# Fitting an antibody to a charged and aromatic surface of PduU

The site on propanediol utilization protein PduU from Peptoniphilaceae poses a problem of mixed chemistry. Aromatic and aliphatic side chains lie among acids and bases, so a binder must cover nonpolar surface while accommodating charges of both signs.

Target sequence: MKKLKRTIQEGVPAKQITMLHLIASPDPVLYQKVLIDPKRALGIINMSPWEGAIIAADLADKAAPIEIKLVDRFKGVVFIQGDRDSVYTALDRVRRVFDSDYGYTVPSVTES

Starting antibody Fv: VH: EVQLVQSGAEVKKPGESLKISCKGSGYTFTDYMIGWVRQMPGKGLEWMGIILPGYDYSRYSPSFQGQVTISADKSITTAYLQWSSLKASDTAMYYCARDNTHTGRPGLDLWGQGTLVTVSS VL: DIVMTQTPLSSPVTLGQPASISCRSSQSLENYFGDQYLSWLQQRPGQPPRLLIYEASNRFSGVPDRFSGSGAGTDFTLKISRVEAEDVGVYYCMQVLKLPLTFGGGTKVEIK

Here is the predicted structure of the unmutated complex.
């Protein structure tokens, strides 16, 4: 029995990106507080440990002509917007760098 | 005991270099960010920048970009603030503060005691 | 940069009477999930700042219940229900939503 060893291990979770997702036509009702433009693609990055969101936002901004809409370092969330191809390029850059340079477990970029 | 302990007060002349330190203890140093805050005599607080020691990545307020260097040595759980050439206008108290990034934990919850830097002819 | 405006500049108060400090931000401090990323710091004479309130209304550990925070969006208030001699000092609001972090100009609380 793995008798609560995980519950004793409080602290920073293993380094992982839990979501790299592109929404081509975002529903404005779901994102009204962030002022999401429904005519542009939305990129979503979620990760743990969450301070990496600061670096991910910087990498995304340098990788493609996108706009940073949200960086929440307390939740490990970044929202980016731009044309679909730019958003994809930015998400893929974040994926590759976090895999190669920071040792994160990373998912594929998904799209809806 | 969870604490940030800063290096002692400094009296310097214009043009001299300086590196002050902030040592974290009692917690996992690389799990948090360290920010630096300036307080000029009789004035309010100014955020200078942060370092993410687990990533060796620093970011500066635009007002301080190019004016100072923020660094860390995670092997001795210490962050640094450094000037290559001090000016009289650098006379101030300098604080380090730990910034939390985890859900349900407050940011800037732990502050060093401050390092007074006096730069005068 | 998010500009933080704090009033009053000085708040002389009779012992045992309430004090109220206002903070206004140039942008909403609400994150995507409705959290308010505003903190209050206390700096007693000759001491470093210490955290009093985080996320607008949560008292930090060890902070007496006479301190309370409220507000949302761009308008925030710190209240001290009954000012004690140990409450003398300068109080700062601070936004922690976006880098660079920014502070209000401070409010000096003193006993008259």
């Amino acid at each position: 029995m793995k008798k609560l060893k995980r519950t004793i291990q409080e602290g920073v979770p293993a380094k992982q990106i839990t979501m790299l997702h592109l929404i081509a036509s975002p529903d404005p009702v779901l994102y009204q507080k962030v002022l999401i433009d429904p005519k542009r693609a939305l990129g979503i990055i979620n990760m743990s440990p969450w301070e990496g969101a600061i670096i991910a936002a910087d990498l995304a901004d340098k990788a493609a002509p996108i706009e940073i809409k949200l960086v929440d370092r307390f939740k490990g969330v970044v929202f980016i917007q731009g044309d679909r191809d730019s958003v994809y390029t930015a998400l893929d850059r974040v994926r590759r760098v976090f895999d190669s340079d920071y040792g994160y477990t990373v998912p594929s970029v998904t799209e809806s | 005991e969870v604490q940030l302990v800063q290096s002692g007060a400094e009296v310097k002349k214009p043009g001299e270099s300086l590196k002050i330190s902030c040592k974290g203890s009692g917690y996992t140093f690389t799990d948090y960010m360290i920010g630096w805050v300036r307080q000029m005599p009789g004035k309010g607080l100014e955020w200078m920048g942060i370092i993410l020691p687990g990533y060796d990545y620093s970011r500066y307020s635009p007002s301080f970009q190019g004016q100072v260097t923020i660094s860390a040595d995670k092997s001795i759980t210490t962050a640094y603030l450094q000037w290559s050439s001090l000016k009289a206008s650098d006379t101030a108290m300098y604080y380090c503060a730990r910034d939390n990034t985890h859900t349900g934990r407050p940011g800037l919850d732990l502050w060093g005691q401050g390092t007074l830097v006096t730069v005068s002819s | 940069d998010i500009v933080m405006t704090q009033t009053p500049l000085s708040s002389p108060v009779t012992l045992g009477q309430p004090a109220s400090i206002s903070c206004r931000s140039s942008q909403s401090l609400e994150n995507y999930f409705g959290d308010q990323y505003l903190s209050w710091l206390q700096q007693r004479p000759g001491q470093p700042p210490r955290l009093l309130i985080y996320e607008a209304s949560n008292r930090f550990s060890g902070v007496p219940d006479r301190f309370s925070g409220s507000g949302a969006g761009t308008d925030f208030t710190l209240k001290i229900s009954r000012v004690e001699a140990e409450d003398v000092g300068v109080y700062y609001c601070m936004q922690v939503l976006k880098l660079p972090l920014t502070f209000g100009g401070g409010t000096k609380v003193e006993i008259k």

All structures and binding outcomes here are computed, not measured. HC and LC mark the binder's heavy and light chains, each numbered sequentially, and unprefixed residues belong to the target. Each trial edits the template, the best design so far.

In the starting model, HC M33, HC L52, HC Y55 and HC Y57 cover a target helix bearing E51, I54, I55 and D58. HC D99 forms a salt bridge with R73, while the light chain meets the stretch from D72 to K75.

## Trial 1: LC F33K

Relative to the template, LC F33K makes the antibody a much poorer predicted binder. The CDR-L1 phenylalanine rests against target K75, whereas the lysine variant has no reliable modelled placement. Repulsion between two neighboring positive charges is a plausible cause. The starting design remains the template.

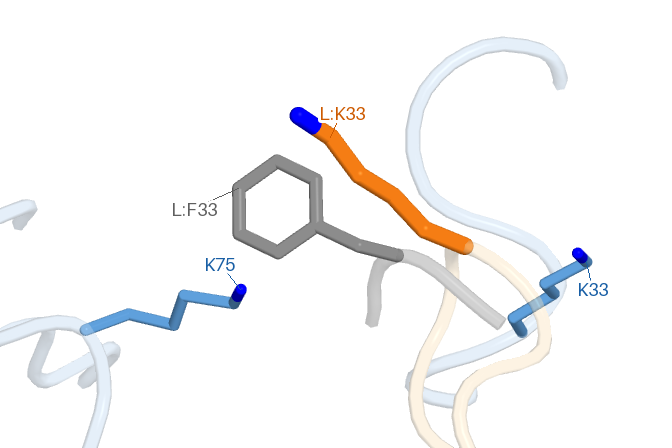
LC F33K overlaid on the earlier pose near target K33 and K75, with the old side chain gray, the new one orange and target residues blue. The close-ups each come from a single predicted structure, whose polar contacts are dashed; the description keeps to bonds found in a majority of the models.

## Trial 2: HC Y55M, HC H102M and HC T103Y

The predicted effect of HC Y55M, HC H102M and HC T103Y on binding is strongly unfavorable. HC Y55, in CDR-H2, contacts target E51, I55, Y102 and Y104 and hydrogen-bonds to Y104. The two CDR-H3 residues only graze W50. Methionine lacks both ring and hydroxyl, but with three edits and no dependable pose, the cause stays open. None is kept.

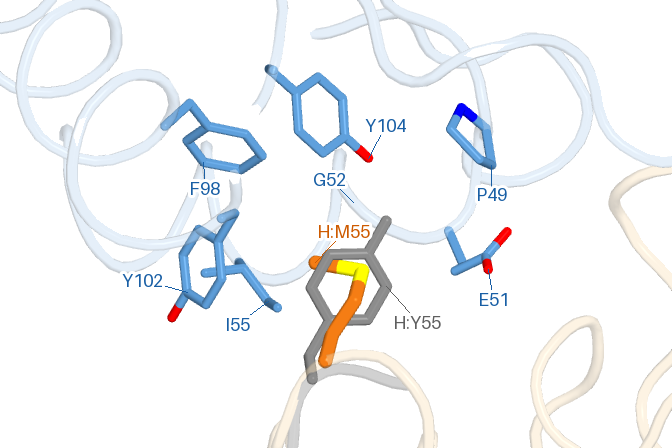
HC Y55M overlaid on the earlier pose near target E51, I55, Y102 and Y104.

## Trial 3: HC Y55T, HC N100D and LC Y32L

With HC Y55T, HC N100D and LC Y32L, modelled binding drops sharply. Two rings disappear: HC Y55 from the helix, and LC Y32, in CDR-L1, from target V34 and F79. CDR-H3 also gains an acid where HC N100 brushes R73 and F74. Lost aromatic packing may be responsible, although the variant cannot be placed with confidence. The template stands.

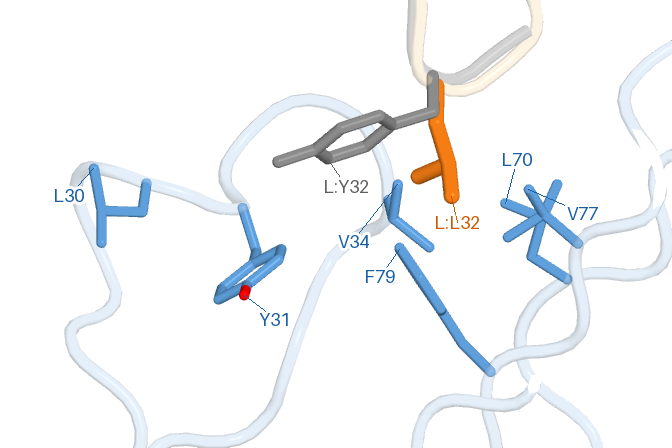
LC Y32L overlaid on the earlier pose near target V34, L70 and F79.

## Trial 4: HC R105S

If we introduce HC R105S, we see much tighter predicted binding. The CDR-H3 arginine hardly reaches target F74, and the serine makes no lasting contact. Elsewhere, HC P106 gains packing against F74, while LC Y37 loses its hydrogen bond and packing with D72. Removing a bulky cation may let the loop settle against the target's ring. This variant becomes the template.

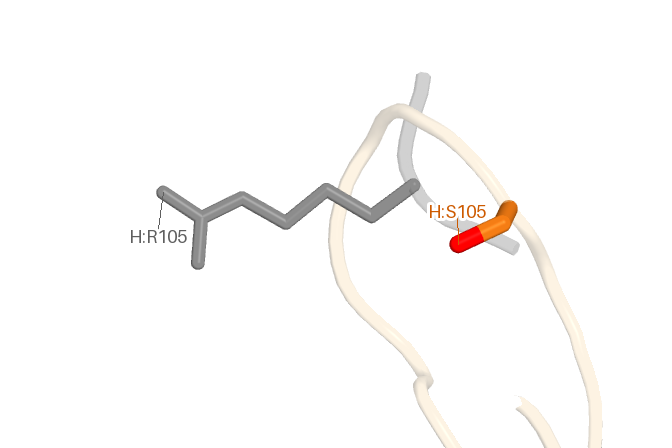
HC R105S, with the old binder overlaid on the new pose and no target residue near enough to draw.

## Trial 5: LC V96Y

If the binder undergoes LC V96Y, its complex is expected to form far less readily. The CDR-L3 valine touches target F74 and hydrogen-bonds to R73 through the backbone. Tyrosine keeps the packing but loses the bond, and LC Y32 loses contact with target K33. The larger side chain probably displaces the backbone. Valine stays.

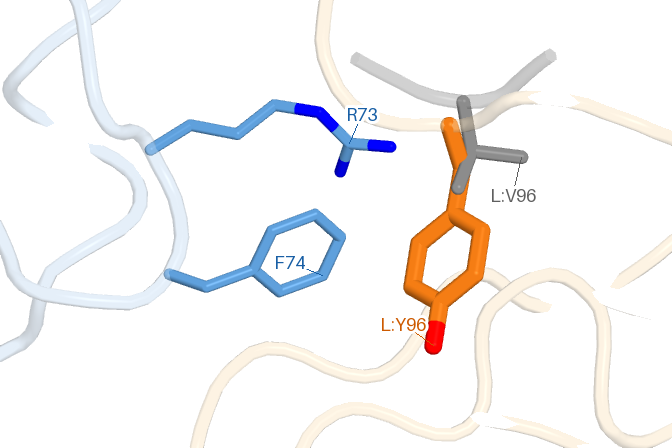
LC V96Y beside target R73 and F74.

## Trial 6: LC L99V

Compared with the template, LC L99V gives a poorer predicted binder. This CDR-L3 leucine reaches I54 on the target helix, while valine holds no steady contact. Both are nonpolar, so the likely difference is reach, valine being one carbon shorter. Leucine is retained.

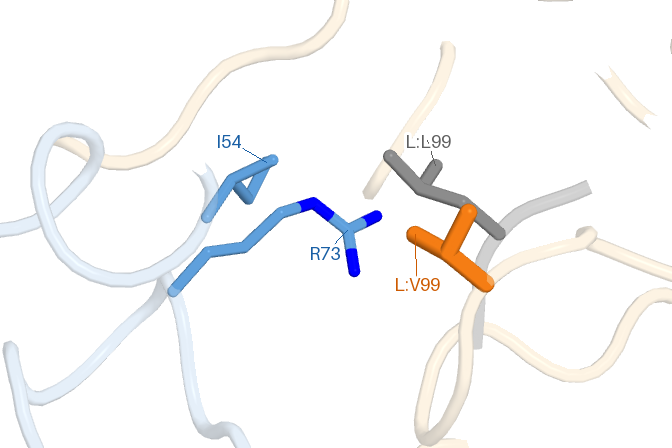
LC L99V near target I54 and R73.

## Trial 7: HC T101V, HC G107R and LC Y32F

The computed effect of HC T101V, HC G107R and LC Y32F on binding is strongly unfavorable. In the template, HC T101 of CDR-H3 hydrogen-bonds to target E51, HC G107 skims R73 and F74, and LC Y32 lies against K33, V34, L70 and F79. The edits delete two hydroxyls and put a cation near R73. Any could matter, and no trustworthy pose emerges to distinguish them. All are dropped.

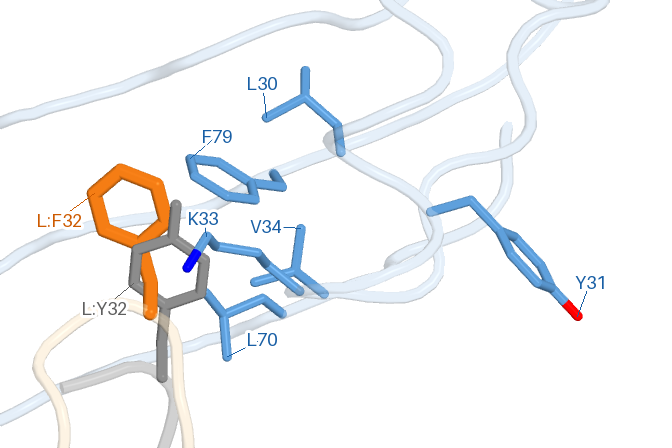
LC Y32F among target K33, V34, L70 and F79.

## Trial 8: LC Y37W

With LC Y37W, binding falls in the model. Both aromatic side chains contact target F74 from CDR-L1, but in the variant HC M33 no longer touches R73. The larger indole may shift the fit across the interface, though its own contacts do not explain the decline. The template is unchanged.

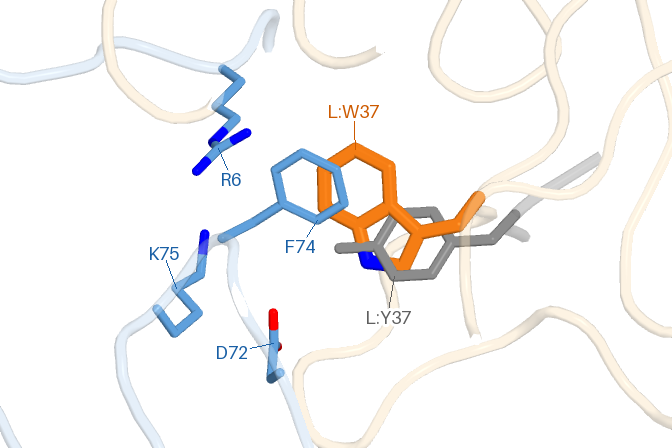
LC Y37W near target D72, F74 and K75.

## Trial 9: LC L101F

Introducing LC L101F gives much looser predicted binding. The CDR-L3 leucine scarcely meets target R73, whereas phenylalanine presses against it. Added contact need not help: R73 already pairs with HC D99 and bonds to LC V96, and a rigid ring may crowd that arrangement. The edit is discarded.

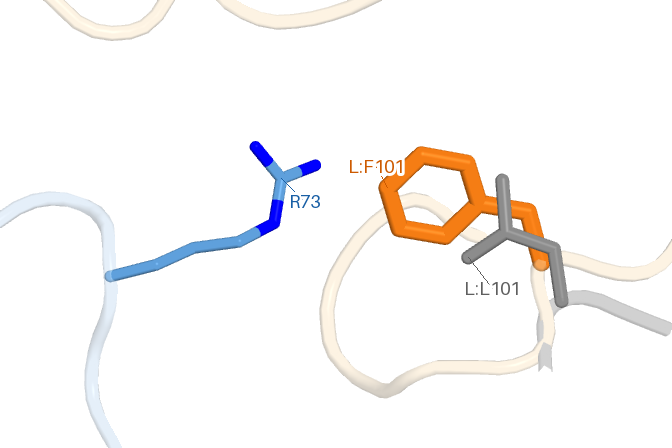
LC L101F beside target R73.

## Trial 10: LC Y37Q

After LC Y37Q, the complex is predicted to form far less readily. The tyrosine lies against target F74, and the glutamine variant finds no convincing pose. A polar amide is presumably a poor partner for that phenyl ring. Together with the tryptophan result, this suggests a need for nonpolar surface of limited bulk. The template stands.

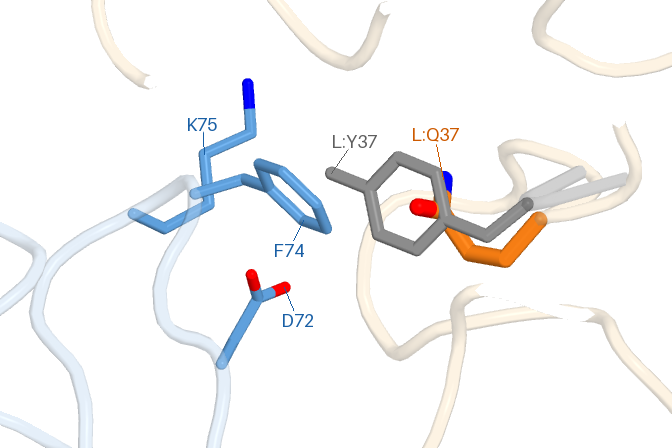
LC Y37Q overlaid on the earlier pose near target D72, F74 and K75.

## Trial 11: HC Y55F

Relative to the template, HC Y55F makes a poorer predicted binder. Phenylalanine preserves the packing with target I55, Y102 and Y104 and adds contact with E51, but the hydrogen bond to Y104 is gone. Because only the hydroxyl is removed, that bond appears to contribute beyond what the ring provides. Tyrosine stays.

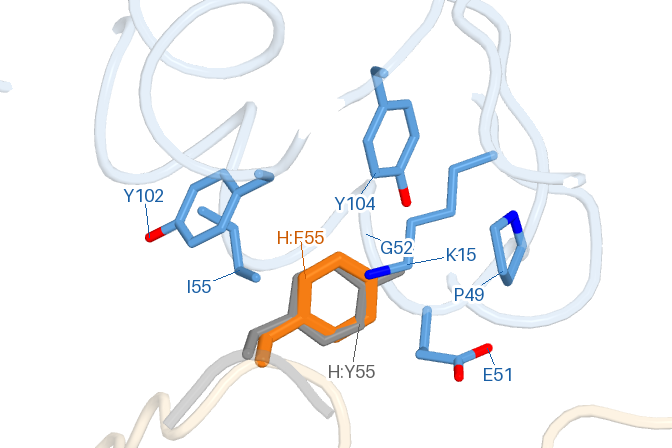
HC Y55F among target E51, I55, Y102 and Y104.

## Trial 12: LC Y32R

The modelled effect of LC Y32R on binding is strongly unfavorable. The tyrosine covers a nonpolar patch of target V34, L70 and F79, bordered by K33. Arginine would bring a positive charge onto that patch and near the lysine. This is a likely mismatch, although the variant's placement is too uncertain to show it. The edit is not kept.

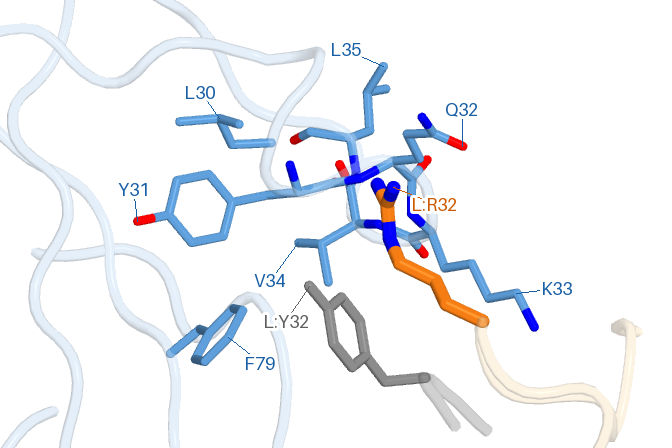
LC Y32R overlaid on the earlier pose near target K33, V34 and F79.

## Trial 13: HC H102R

With HC H102R, computed binding rises. The CDR-H3 histidine only brushes target W50, while arginine forms a salt bridge with E51. LC Y37 also regains its hydrogen bond and packing with D72. Arginine's length and charge probably let this peripheral position engage the acid. The variant, still carrying HC R105S, becomes the template.

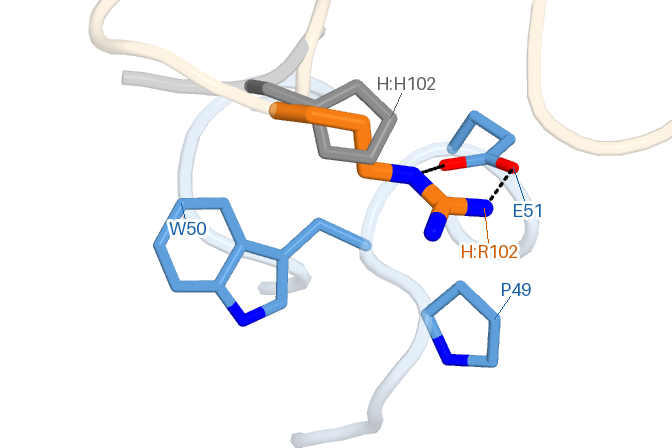
HC H102R near target P49, W50 and E51.

## Trial 14: LC F33G, LC Y37L and LC L101I

If we introduce LC F33G, LC Y37L and LC L101I, we see tighter predicted binding. Glycine gives up the phenylalanine's packing with target K75 and V77. LC L37 keeps contact with F74 but not D72, and LC I101 remains at the fringe of R73. The salt bridge from LC D35 to K75 disappears, as does the contact of HC M33 with R73.

In exchange, LC Y32 gains backbone hydrogen bonds to target K33 and D72, and LC N31 packs against D72. Glycine's flexibility may let CDR-L1 sit closer, but no edit is tested alone. All three enter the template.

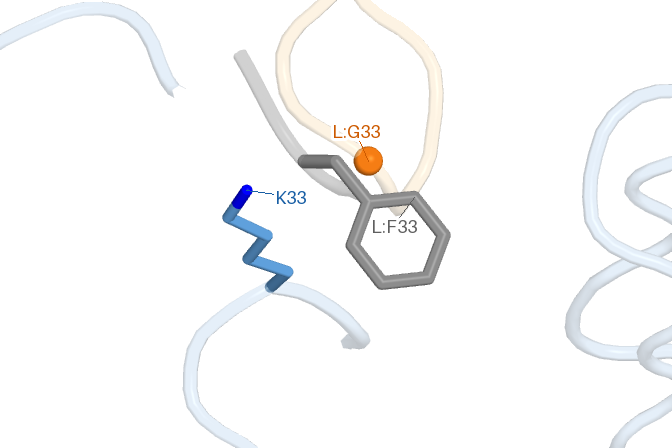
LC F33G near target K33, with the old binder overlaid on the new pose.

## Trial 15: HC M33Y, HC Y55I and HC R102Y

If the binder undergoes HC M33Y, HC Y55I and HC R102Y, its complex is expected to form far less readily. A ring replaces the flexible CDR-H1 methionine against target E51 and I54. Isoleucine cannot reproduce the hydrogen bond to Y104, nor tyrosine the salt bridge to E51. No reliable pose results, and the three effects cannot be separated. The template is retained.

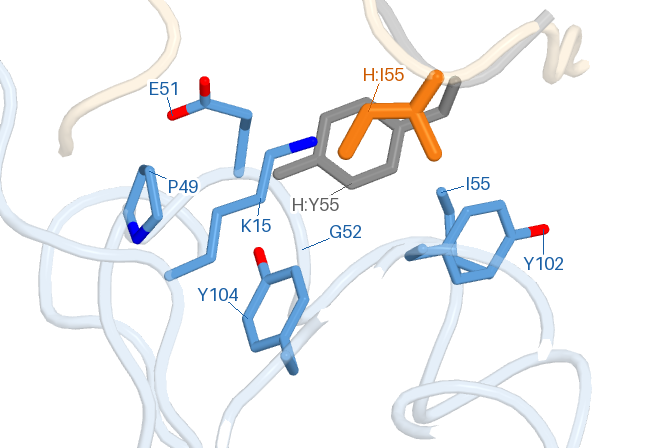
HC Y55I overlaid on the earlier pose near target E51, I55, Y102 and Y104.

## The resulting design

The best design is that of trial 14, carrying HC H102R, HC R105S, LC F33G, LC Y37L and LC L101I. It is predicted to bind far better than the start, and its interface is modelled with confidence.

Final sequence: VH: EVQLVQSGAEVKKPGESLKISCKGSGYTFTDYMIGWVRQMPGKGLEWMGIILPGYDYSRYSPSFQGQVTISADKSITTAYLQWSSLKASDTAMYYCARDNTRTGSPGLDLWGQGTLVTVSS VL: DIVMTQTPLSSPVTLGQPASISCRSSQSLENYGGDQLLSWLQQRPGQPPRLLIYEASNRFSGVPDRFSGSGAGTDFTLKISRVEAEDVGVYYCMQVLKLPITFGGGTKVEIK

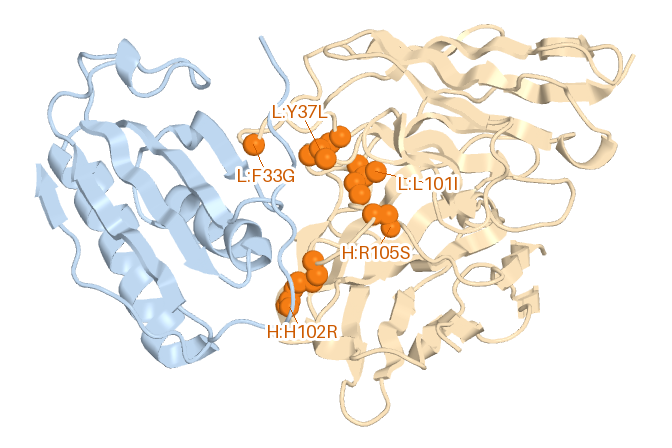
The whole final complex, with the target pale blue, the binder pale orange and side chains that differ from the start as orange spheres.

## What this target asks of a binder

Along the target helix, the predictions favor nonpolar packing joined to specific polar partners. They prefer tyrosine at HC 55 for its bond to Y104, arginine at HC 102 opposite E51, and leucine at LC 99 to reach I54. HC M33, HC L52, HC Y57 and HC T101 complete this face, though none is tested alone.

Around target R73 and F74, they favor modest bulk: valine at LC 96, leucine or isoleucine at LC 101, tyrosine or leucine at LC 37, and serine at HC 105 beside the contacting HC P106. HC D99 supplies the countercharge to R73. In CDR-L1, the preferred design keeps LC Y32 on the patch of V34, L70 and F79, with glycine next to it.

The predictions argue against cations at LC 32 or LC 33, aromatic rings at LC 96 or LC 101, and glutamine or tryptophan at LC 37.